Biochemist: The target is adenosylcobinamide kinase from Clostridia: MITLVTGGSGSGKSEYAEGLILDSPCSRRFYVATMIAYGKEGRDKVDRHRMLRRGKGFITIEKPRNVGEVMVGEYETDLSPSSRTGRALLLECVSNLAANEMFKEKGTGKEEGTQKEGTGKTEAGEQQGGPIQRLSHKIAEDIISLAGQVQDMVIVTNEVDRDGICYEPETMEYIRLMGCLNQKLASAADRVVEVVYGIPVLLKPSALGPAAIGSDFIRRECQGE

The starting design is a 63-residue minibinder: LRRYFRDRGGVSREEYRRYREERRRDFREFEESYRELKREYESGGITEEEFRELFNEMINKYL

Predicted starting complex, target first:
């Protein structure tokens, strides 16, 4: 099952998402952390949270970018016959992941030195859409790769509400990336929840009908019965 | 309808409006902080790695 959890900072989304994993029948728990810490205080905070999660049975994987490269089986010290069955994964969070992906090559800015030549048709890499659409697809595919390795997955994100304000170009690119990515993730998720003042509000109920559960984005066969 | 009431229990329309206004305010503060951070980076006051790290902390603070 894939659950997408959205909410603002301080909404209680992290506590709710962790609770879903702790209440899962899956006993093998993974936490994929996408945040990059700053300075000693930042590193100390991350280390404290890692220790607290270890006390709850989580294996923490720090992966700021390219989460599709993660093979959760490589982090299990017990190599006994393990399938995707019994694995639960918490991905926290899409907001940091999107930012880290967008700025990995000195930002997602245009190749200002490579534009302006005669052929106005230089959209060779545009078969699947523009750069933001391709990046949102890549990140979504990476997350789906993680989901295919576990039985239960919880994805933490945020929804940007800009109130019609037009921000600087890079900020608008981030807003568009988050919007495109969240739309793809919501489509793939079995359940979507928004946490409002600590209260979970169901936006997309679990489509437990046999046909809806068979969605390709969920990879039902890959998650174990 | 019983599922609807359970799912929405405790969040009024007015509470949700207030929540959304707070999210909009948080994003404006985030963008202002981003502008300051970007100026520091572009002026050479911080490294690219420091920029990424501080940006990540800013996202966690506001988003």
């Amino acid at each position: 099952m894939i659950t997408l959890v959205t909410g603002g900072s301080g909404s209680g989304k992290s506590e709710y998402a962790e609770g879903l994993i702790l209440d899962s029948p899956c006993s093998r728990r993974f936490y994929v952390a996408t945040m990059i810490a700053y300075g000693k205080e930042g590193r100390d905070k991350v280390d404290r949270h890692r220790m607290l999660r270890r006390g709850k049975g989580f294996i923490t994987i720090e992966k700021p970018r390219n989460v599709g490269e993660v093979m959760v089986g490589e982090y299990e010290t017990d190599l006994s016959p393990s399938s995707r069955t019994g694995r639960a994964l918490l991905l926290e969070c899409v907001s940091n992941l999107a930012a880290n992906e967008m700025f990995k090559e000195k930002g997602t800015g245009k190749e200002e030195g490579t534009q302006k030549e005669g052929t106005g048709k230089t959209e060779a890499g545009e078969q699947q859409g523009g750069p933001i659409q391709r990046l949102s697809h890549k990140i979504a595919e990476d997350i789906i790769s993680l989901a295919g390795q576990v039985q239960d997955m919880v994805i933490v994100t945020n929804e940007v509400d800009r109130d019609g304000i037009c921000y600087e170009p890079e900020t608008m690119e981030y807003i568009r990336l988050m919007g495109c990515l969240n739309q793809k993730l919501a489509s793939a998720a079995d359940r979507v929840v928004e946490v409002v003042y600590g209260i979970p509000v169901l936006l997309k109920p679990s489509a437990l009908g046999p046909a809806a559960i068979g969605s390709d984005f969920i990879r039902r066969e890959c998650q174990g019965e | 309808l019983r599922r609807y009431f359970r799912d929405r229990g405790g969040v009024s329309r007015e509470e949700y409006r207030r929540y959304r206004e707070e999210r909009r305010r948080d994003f404006r503060e985030f963008e202002e902080s981003y502008r300051e951070l970007k100026r520091e980076y572009e002026s050479g006051g911080i490294t690219e790695e420091e920029f990424r790290e501080l940006f990540n902390e800013m996202i966690n603070k506001y988003l």

How does it sit?

Structural biologist: Its first helix runs from the target's Val196 and Tyr197, past Asp161, to Tyr167 and Glu170. The second lies against target residues 35 to 38 and 95 to 103. All structures and binding outcomes here are computational estimates, and none has been measured.

Biochemist: The first trial changes Tyr19 to Val and Glu53 to Asp.

Structural biologist: Tyr19 hydrogen-bonds to the target backbone at Gly8 and Val195, while Glu53 rests against target residues 36 to 38. The pair comes out behind in the prediction, so the start remains the incumbent. Valine still meets the target's Val196 and Tyr197 but cannot make those bonds, and the shorter aspartate loses target Ile36. Either could be responsible.

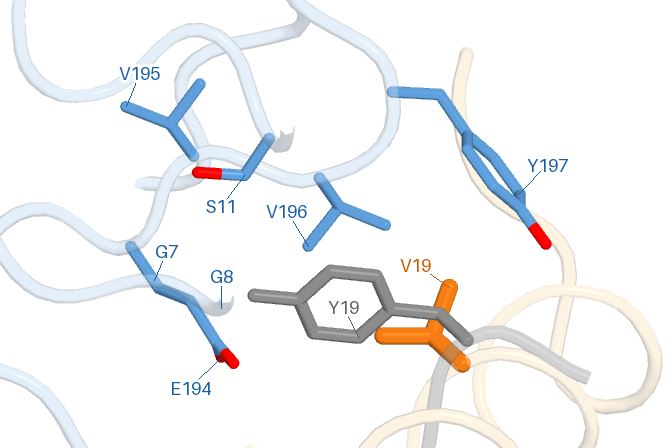
Tyr19 to Val near target Gly8, Val195 and Tyr197, with the old side chain gray, the new orange and target residues blue. Throughout, dashed lines are the polar contacts of just the one model drawn; a bond that most other predictions lack is treated as absent in the text.

Biochemist: What about Arg3 to Met?

Structural biologist: Arg3 is a loop residue with no lasting target contact. The prediction hardly moves, and arginine stays. Methionine finds no partner either.

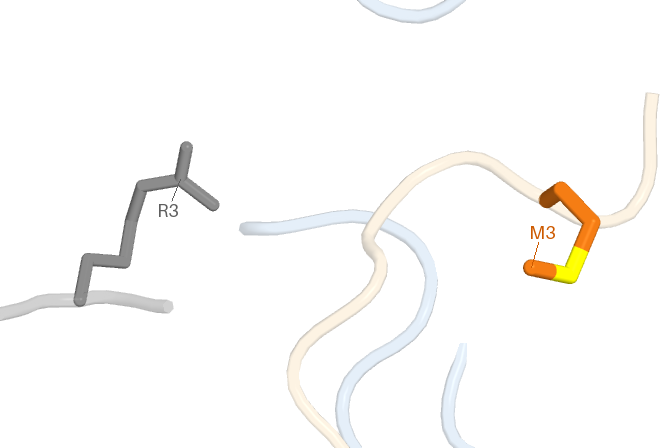
Arg3 to Met, with no target residue close enough to draw.

Biochemist: And Arg3 to Asp?

Structural biologist: That reverses the charge of the same unengaged residue. The predicted effect is neutral, leaving the incumbent in place. Aspartate only grazes target Gln223, so charge seems unimportant here.

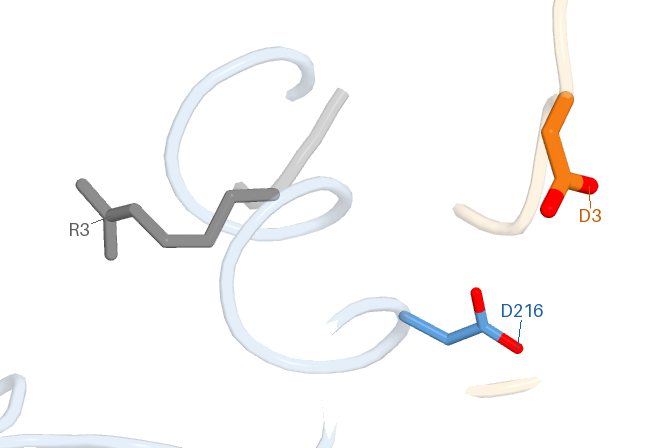
Arg3 to Asp beside target Asp216.

Biochemist: Glu48 to His, in the second helix?

Structural biologist: Glu48 brushes the target's Lys106. The substitution is predicted to strengthen binding and gives a new incumbent. Histidine settles against that lysine, and its ring may fit the loop better than a carboxylate does. Binder Lys38 also gains a salt bridge to target Glu168.

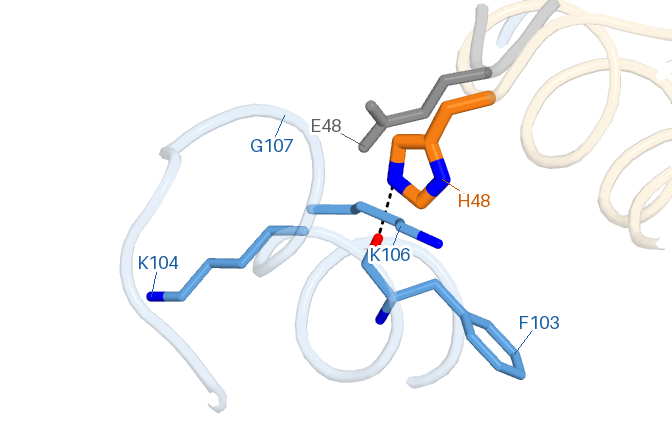
Glu48 to His among target Phe103, Lys104, Lys106 and Gly107.

Biochemist: Next, Tyr19 to Thr with His48 to Leu.

Structural biologist: Tyr19 has its bonds to the target backbone, and His48 leans on target Lys106. This version is less likely to bind, by the model, and is dropped. Threonine lacks the reach for those bonds, and leucine merely skims target Gly107. Both losses may contribute.

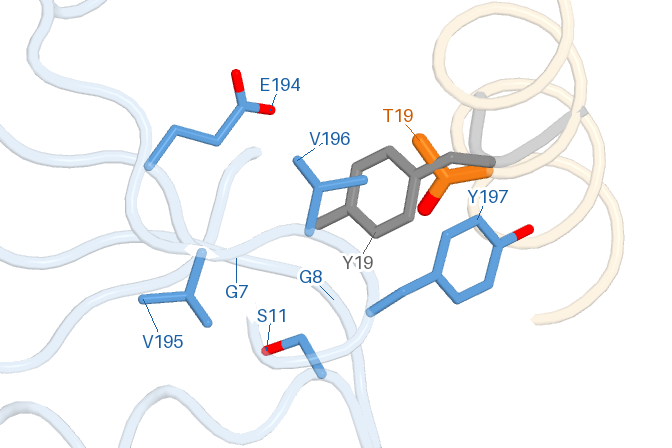
Tyr19 to Thr near target Gly8, Val195 and Val196.

Biochemist: Tyr19 to Val, this time with Arg28 to Tyr?

Structural biologist: Tyr19 is bonded as before, and Arg28 lightly contacts the target's Ile165 and Tyr167. The predicted effect is negative, so neither is kept. The binder shifts, Tyr28 finds no steady partner, and position 19 again loses its hydrogen bonds. That recurring loss suggests Tyr19 matters, though it never changes alone.

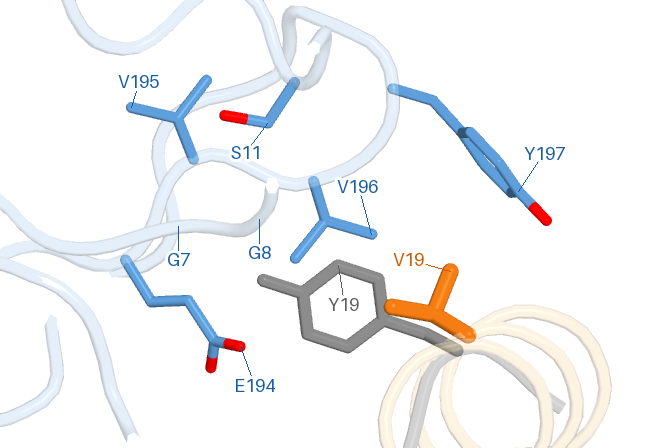
Tyr19 to Val beside target Gly8, Val196 and Tyr197.

Biochemist: How about Phe27 to Glu and Arg52 to Phe?

Structural biologist: Phe27 nestles among the target's Val160, Tyr167, Thr171 and Ile175. Arg52 touches target Phe103, close to the like-charged target Arg65. Together they are predicted to weaken binding greatly, and the incumbent holds. Phe52 meets target Tyr38 and Phe103, but Glu27 abandons most of its patch and lies against target Asp161. Putting a charge in a largely hydrophobic site, beside another acid, is the likelier cost.

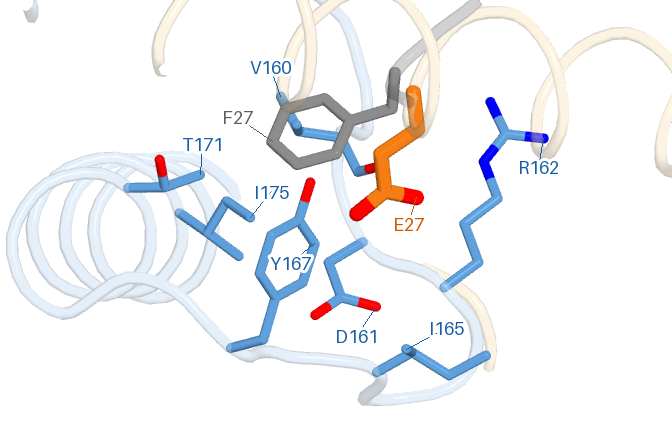
Phe27 to Glu among target Val160, Asp161, Tyr167 and Ile175.

Biochemist: Then Arg52 to Val with Phe55 to Tyr.

Structural biologist: Arg52 still sits near target Arg65, and Phe55 lies against the target's Ala99 and Phe103. This design comes out ahead in the prediction and becomes the incumbent. Valine makes only glancing contacts but removes the like-charge pairing, while tyrosine keeps the same partners. Binder Lys38 and Tyr41 also engage target Thr108 and Gly107, respectively. Relieved repulsion is plausible, but neither substitution is isolated.

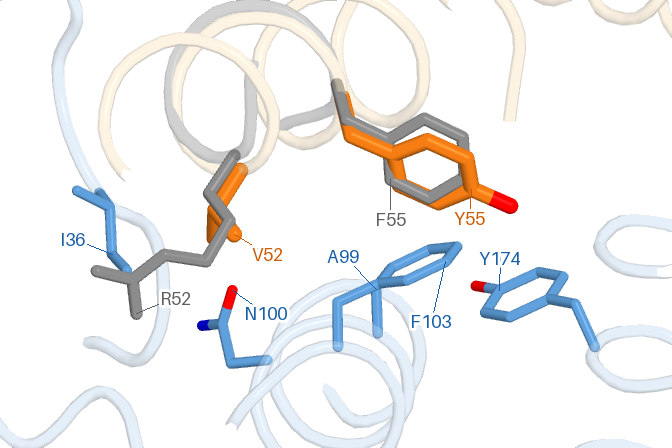
Arg52 to Val and Phe55 to Tyr near target Ile36, Ala99 and Phe103.

Biochemist: Does Arg8 to Tyr do anything?

Structural biologist: Arg8, in the opening loop, has no steady partner. Predicted binding is about the same, so arginine remains. The tyrosine goes equally unused.

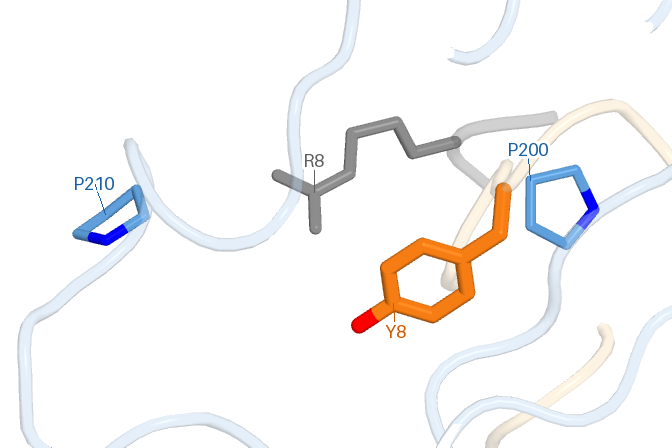
Arg8 to Tyr near target Pro200 and Pro210.

Biochemist: Gly9 to Lys together with Glu31 to Met?

Structural biologist: Gly9 grazes target Ile199. Glu31 hydrogen-bonds to target Thr171 and the backbone of target Glu168, despite that residue's like charge. The pair falls far behind in the prediction and is discarded. Methionine keeps some packing but neither bond, and binder Tyr34 loses packing against target Glu168 and Glu170. Those polar links may be important, although Lys9, which adds little contact, could also strain a loop suited to glycine.

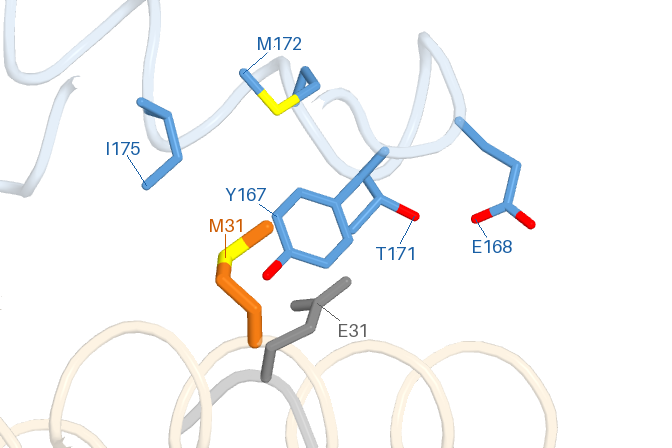
Glu31 to Met beside target Tyr167, Glu168 and Thr171.

Biochemist: What of Arg18 to Ser and Arg20 to Tyr?

Structural biologist: Arg18 brushes target Tyr197, and Arg20 forms salt bridges with the target's Glu159, Asp161 and Glu194. The model sees no real change, and the incumbent stands. Ser18 hydrogen-bonds to target Tyr197 and Tyr20 to target Glu194. Either these compensate, or the salt bridges are worth less than they appear.

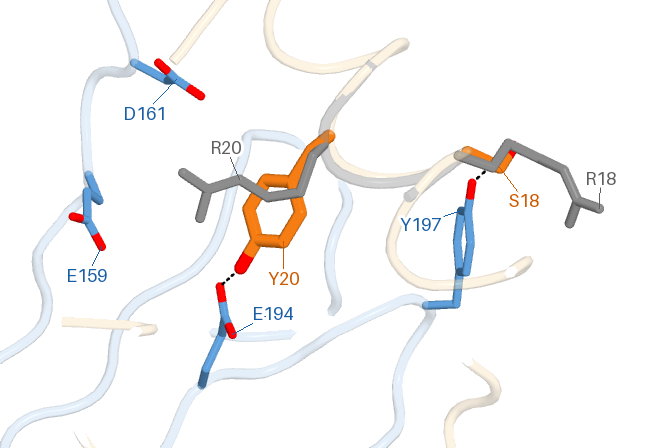
Arg18 to Ser and Arg20 to Tyr with target Glu159, Asp161, Glu194 and Tyr197.

Biochemist: Val11 to Ile?

Structural biologist: Val11 rests on the target's Val196 and Ile199. The two designs come out level in the prediction, so valine stays. Isoleucine retains only the Val196 contact, and its extra carbon apparently adds nothing.

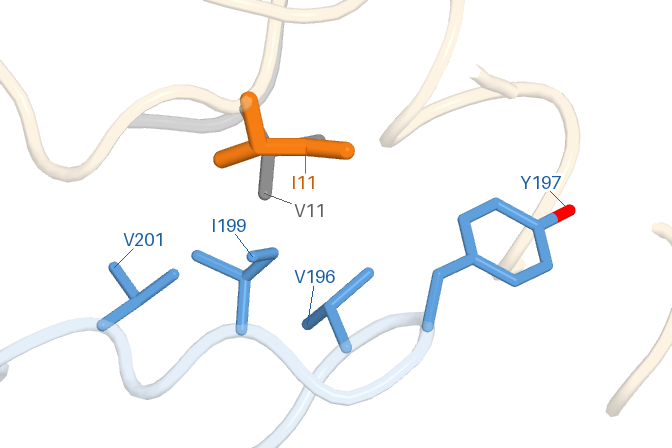
Val11 to Ile near target Val196, Ile199 and Val201.

Biochemist: Now Asn56 to Leu and Glu57 to Ser.

Structural biologist: Asn56 hydrogen-bonds to the target's Asn96, Asn100 and Ile36 backbone, while Glu57 lies along target Tyr38. By the model, the result is much less likely to bind, and it is set aside. Leucine touches target Tyr38 and Ala99 but probably leaves those polar groups unsatisfied. Serine also loosens the contact with target Tyr38.

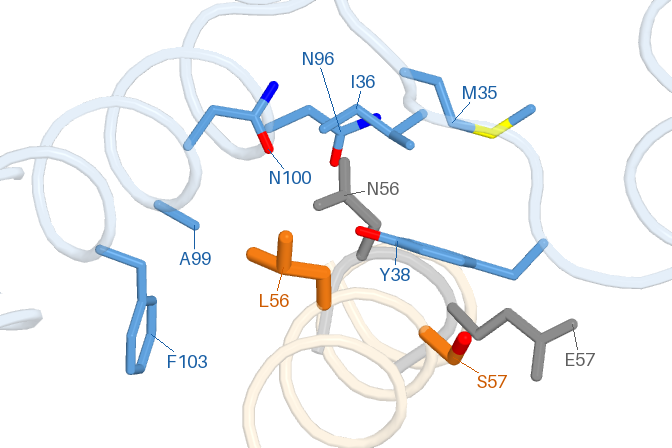
Asn56 to Leu and Glu57 to Ser among target Ile36, Tyr38, Asn96 and Asn100.

Biochemist: Arg20 to Val with Phe51 to Asn?

Structural biologist: Arg20 has its salt bridges, and Phe51 covers the target's Phe103, Gly107 and Thr108. Binding is predicted to weaken, so the incumbent continues. Both smaller residues keep only faint contact, and binder Lys38 and Tyr41 lose contacts with that target loop. Since Arg20 can be replaced in another pairing, losing the Phe51 ring may matter more.

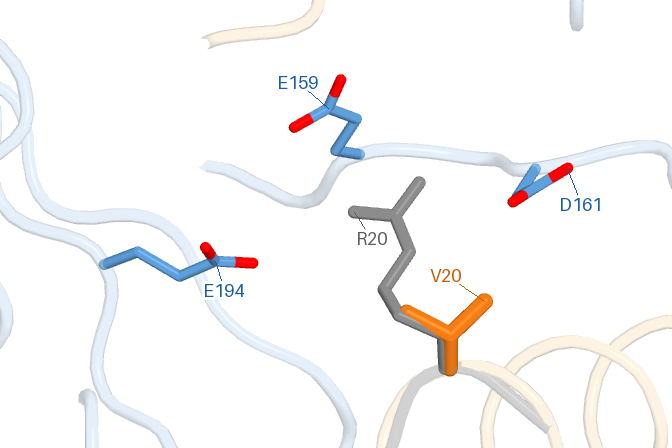
Arg20 to Val facing target Glu159, Asp161 and Glu194.

Biochemist: And Arg20 to Met with Asn56 to Phe?

Structural biologist: Arg20 pairs with the target's acids, and Asn56 links its two regions around Ile36 and Asn100. The predicted effect is strongly negative, and neither is carried forward. The binder moves, with Met20 touching only target Asp161. Phe56 contacts target Ile36, Tyr38, Asn100 and Phe103 without hydrogen bonds. As with leucine, packing seems a poor replacement for the amide, though both trials include another substitution.

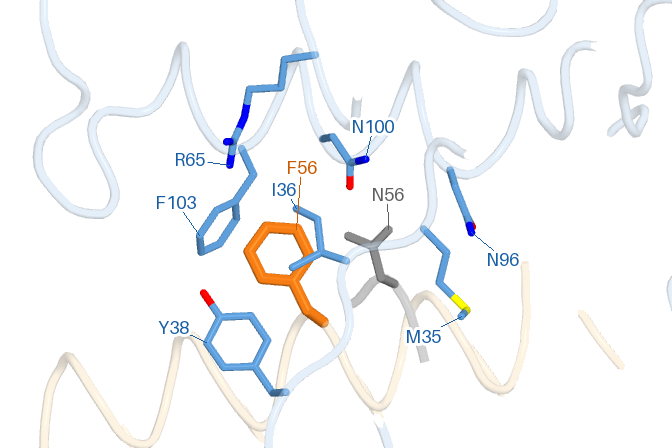
Asn56 to Phe among target Ile36, Tyr38, Asn100 and Phe103.

Biochemist: What about Tyr16 to Arg and Glu50 to Asp?

Structural biologist: Tyr16 hydrogen-bonds to target Glu194 and touches target Val196, while Glu50 meets target Tyr38. The prediction is essentially unchanged, as is the incumbent. Asp50 keeps its contact. Arg16 gains a salt bridge to target Glu194 as binder Arg20 loses its own, perhaps an even exchange.

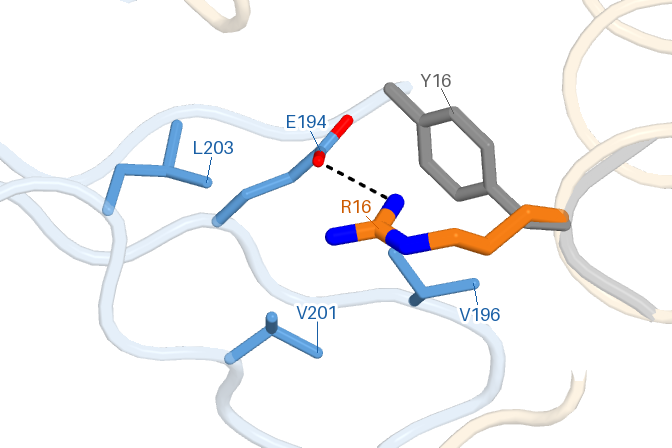
Tyr16 to Arg near target Glu194 and Val196.

Biochemist: Which design is best overall?

Structural biologist: The one carrying Glu48 to His, Arg52 to Val and Phe55 to Tyr: LRRYFRDRGGVSREEYRRYREERRRDFREFEESYRELKREYESGGITHEEFVELYNEMINKYL

It comes out far ahead of the start in the prediction, with a confidently modelled interface. Here His48 also hydrogen-bonds to the target backbone at Phe103, Lys104 and Gly107.

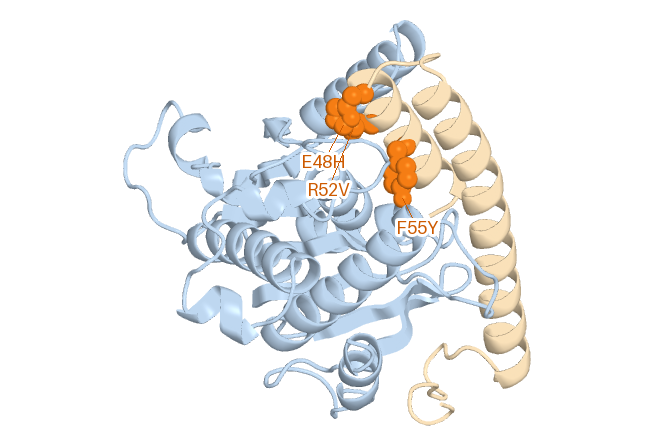
The final complex, with the target pale blue, the binder pale orange and the substituted side chains as orange spheres.

Biochemist: So what does this target want?

Structural biologist: The predictions favor aromatic rings at binder positions 27, 51 and 55 against its largely hydrophobic patches, and histidine at 48 beside its Lys106 loop. They favor hydrogen-bonding side chains where its backbone and polar groups lie open: the binder's Tyr19, Glu31 and Asn56. Position 52 does well small and uncharged, while 3 and 8 appear tolerant, and 16 and 20 accept some polar alternatives. They argue against shortening Tyr19, charging position 27, or making 31 or 56 hydrophobic, though all those warnings come from paired substitutions.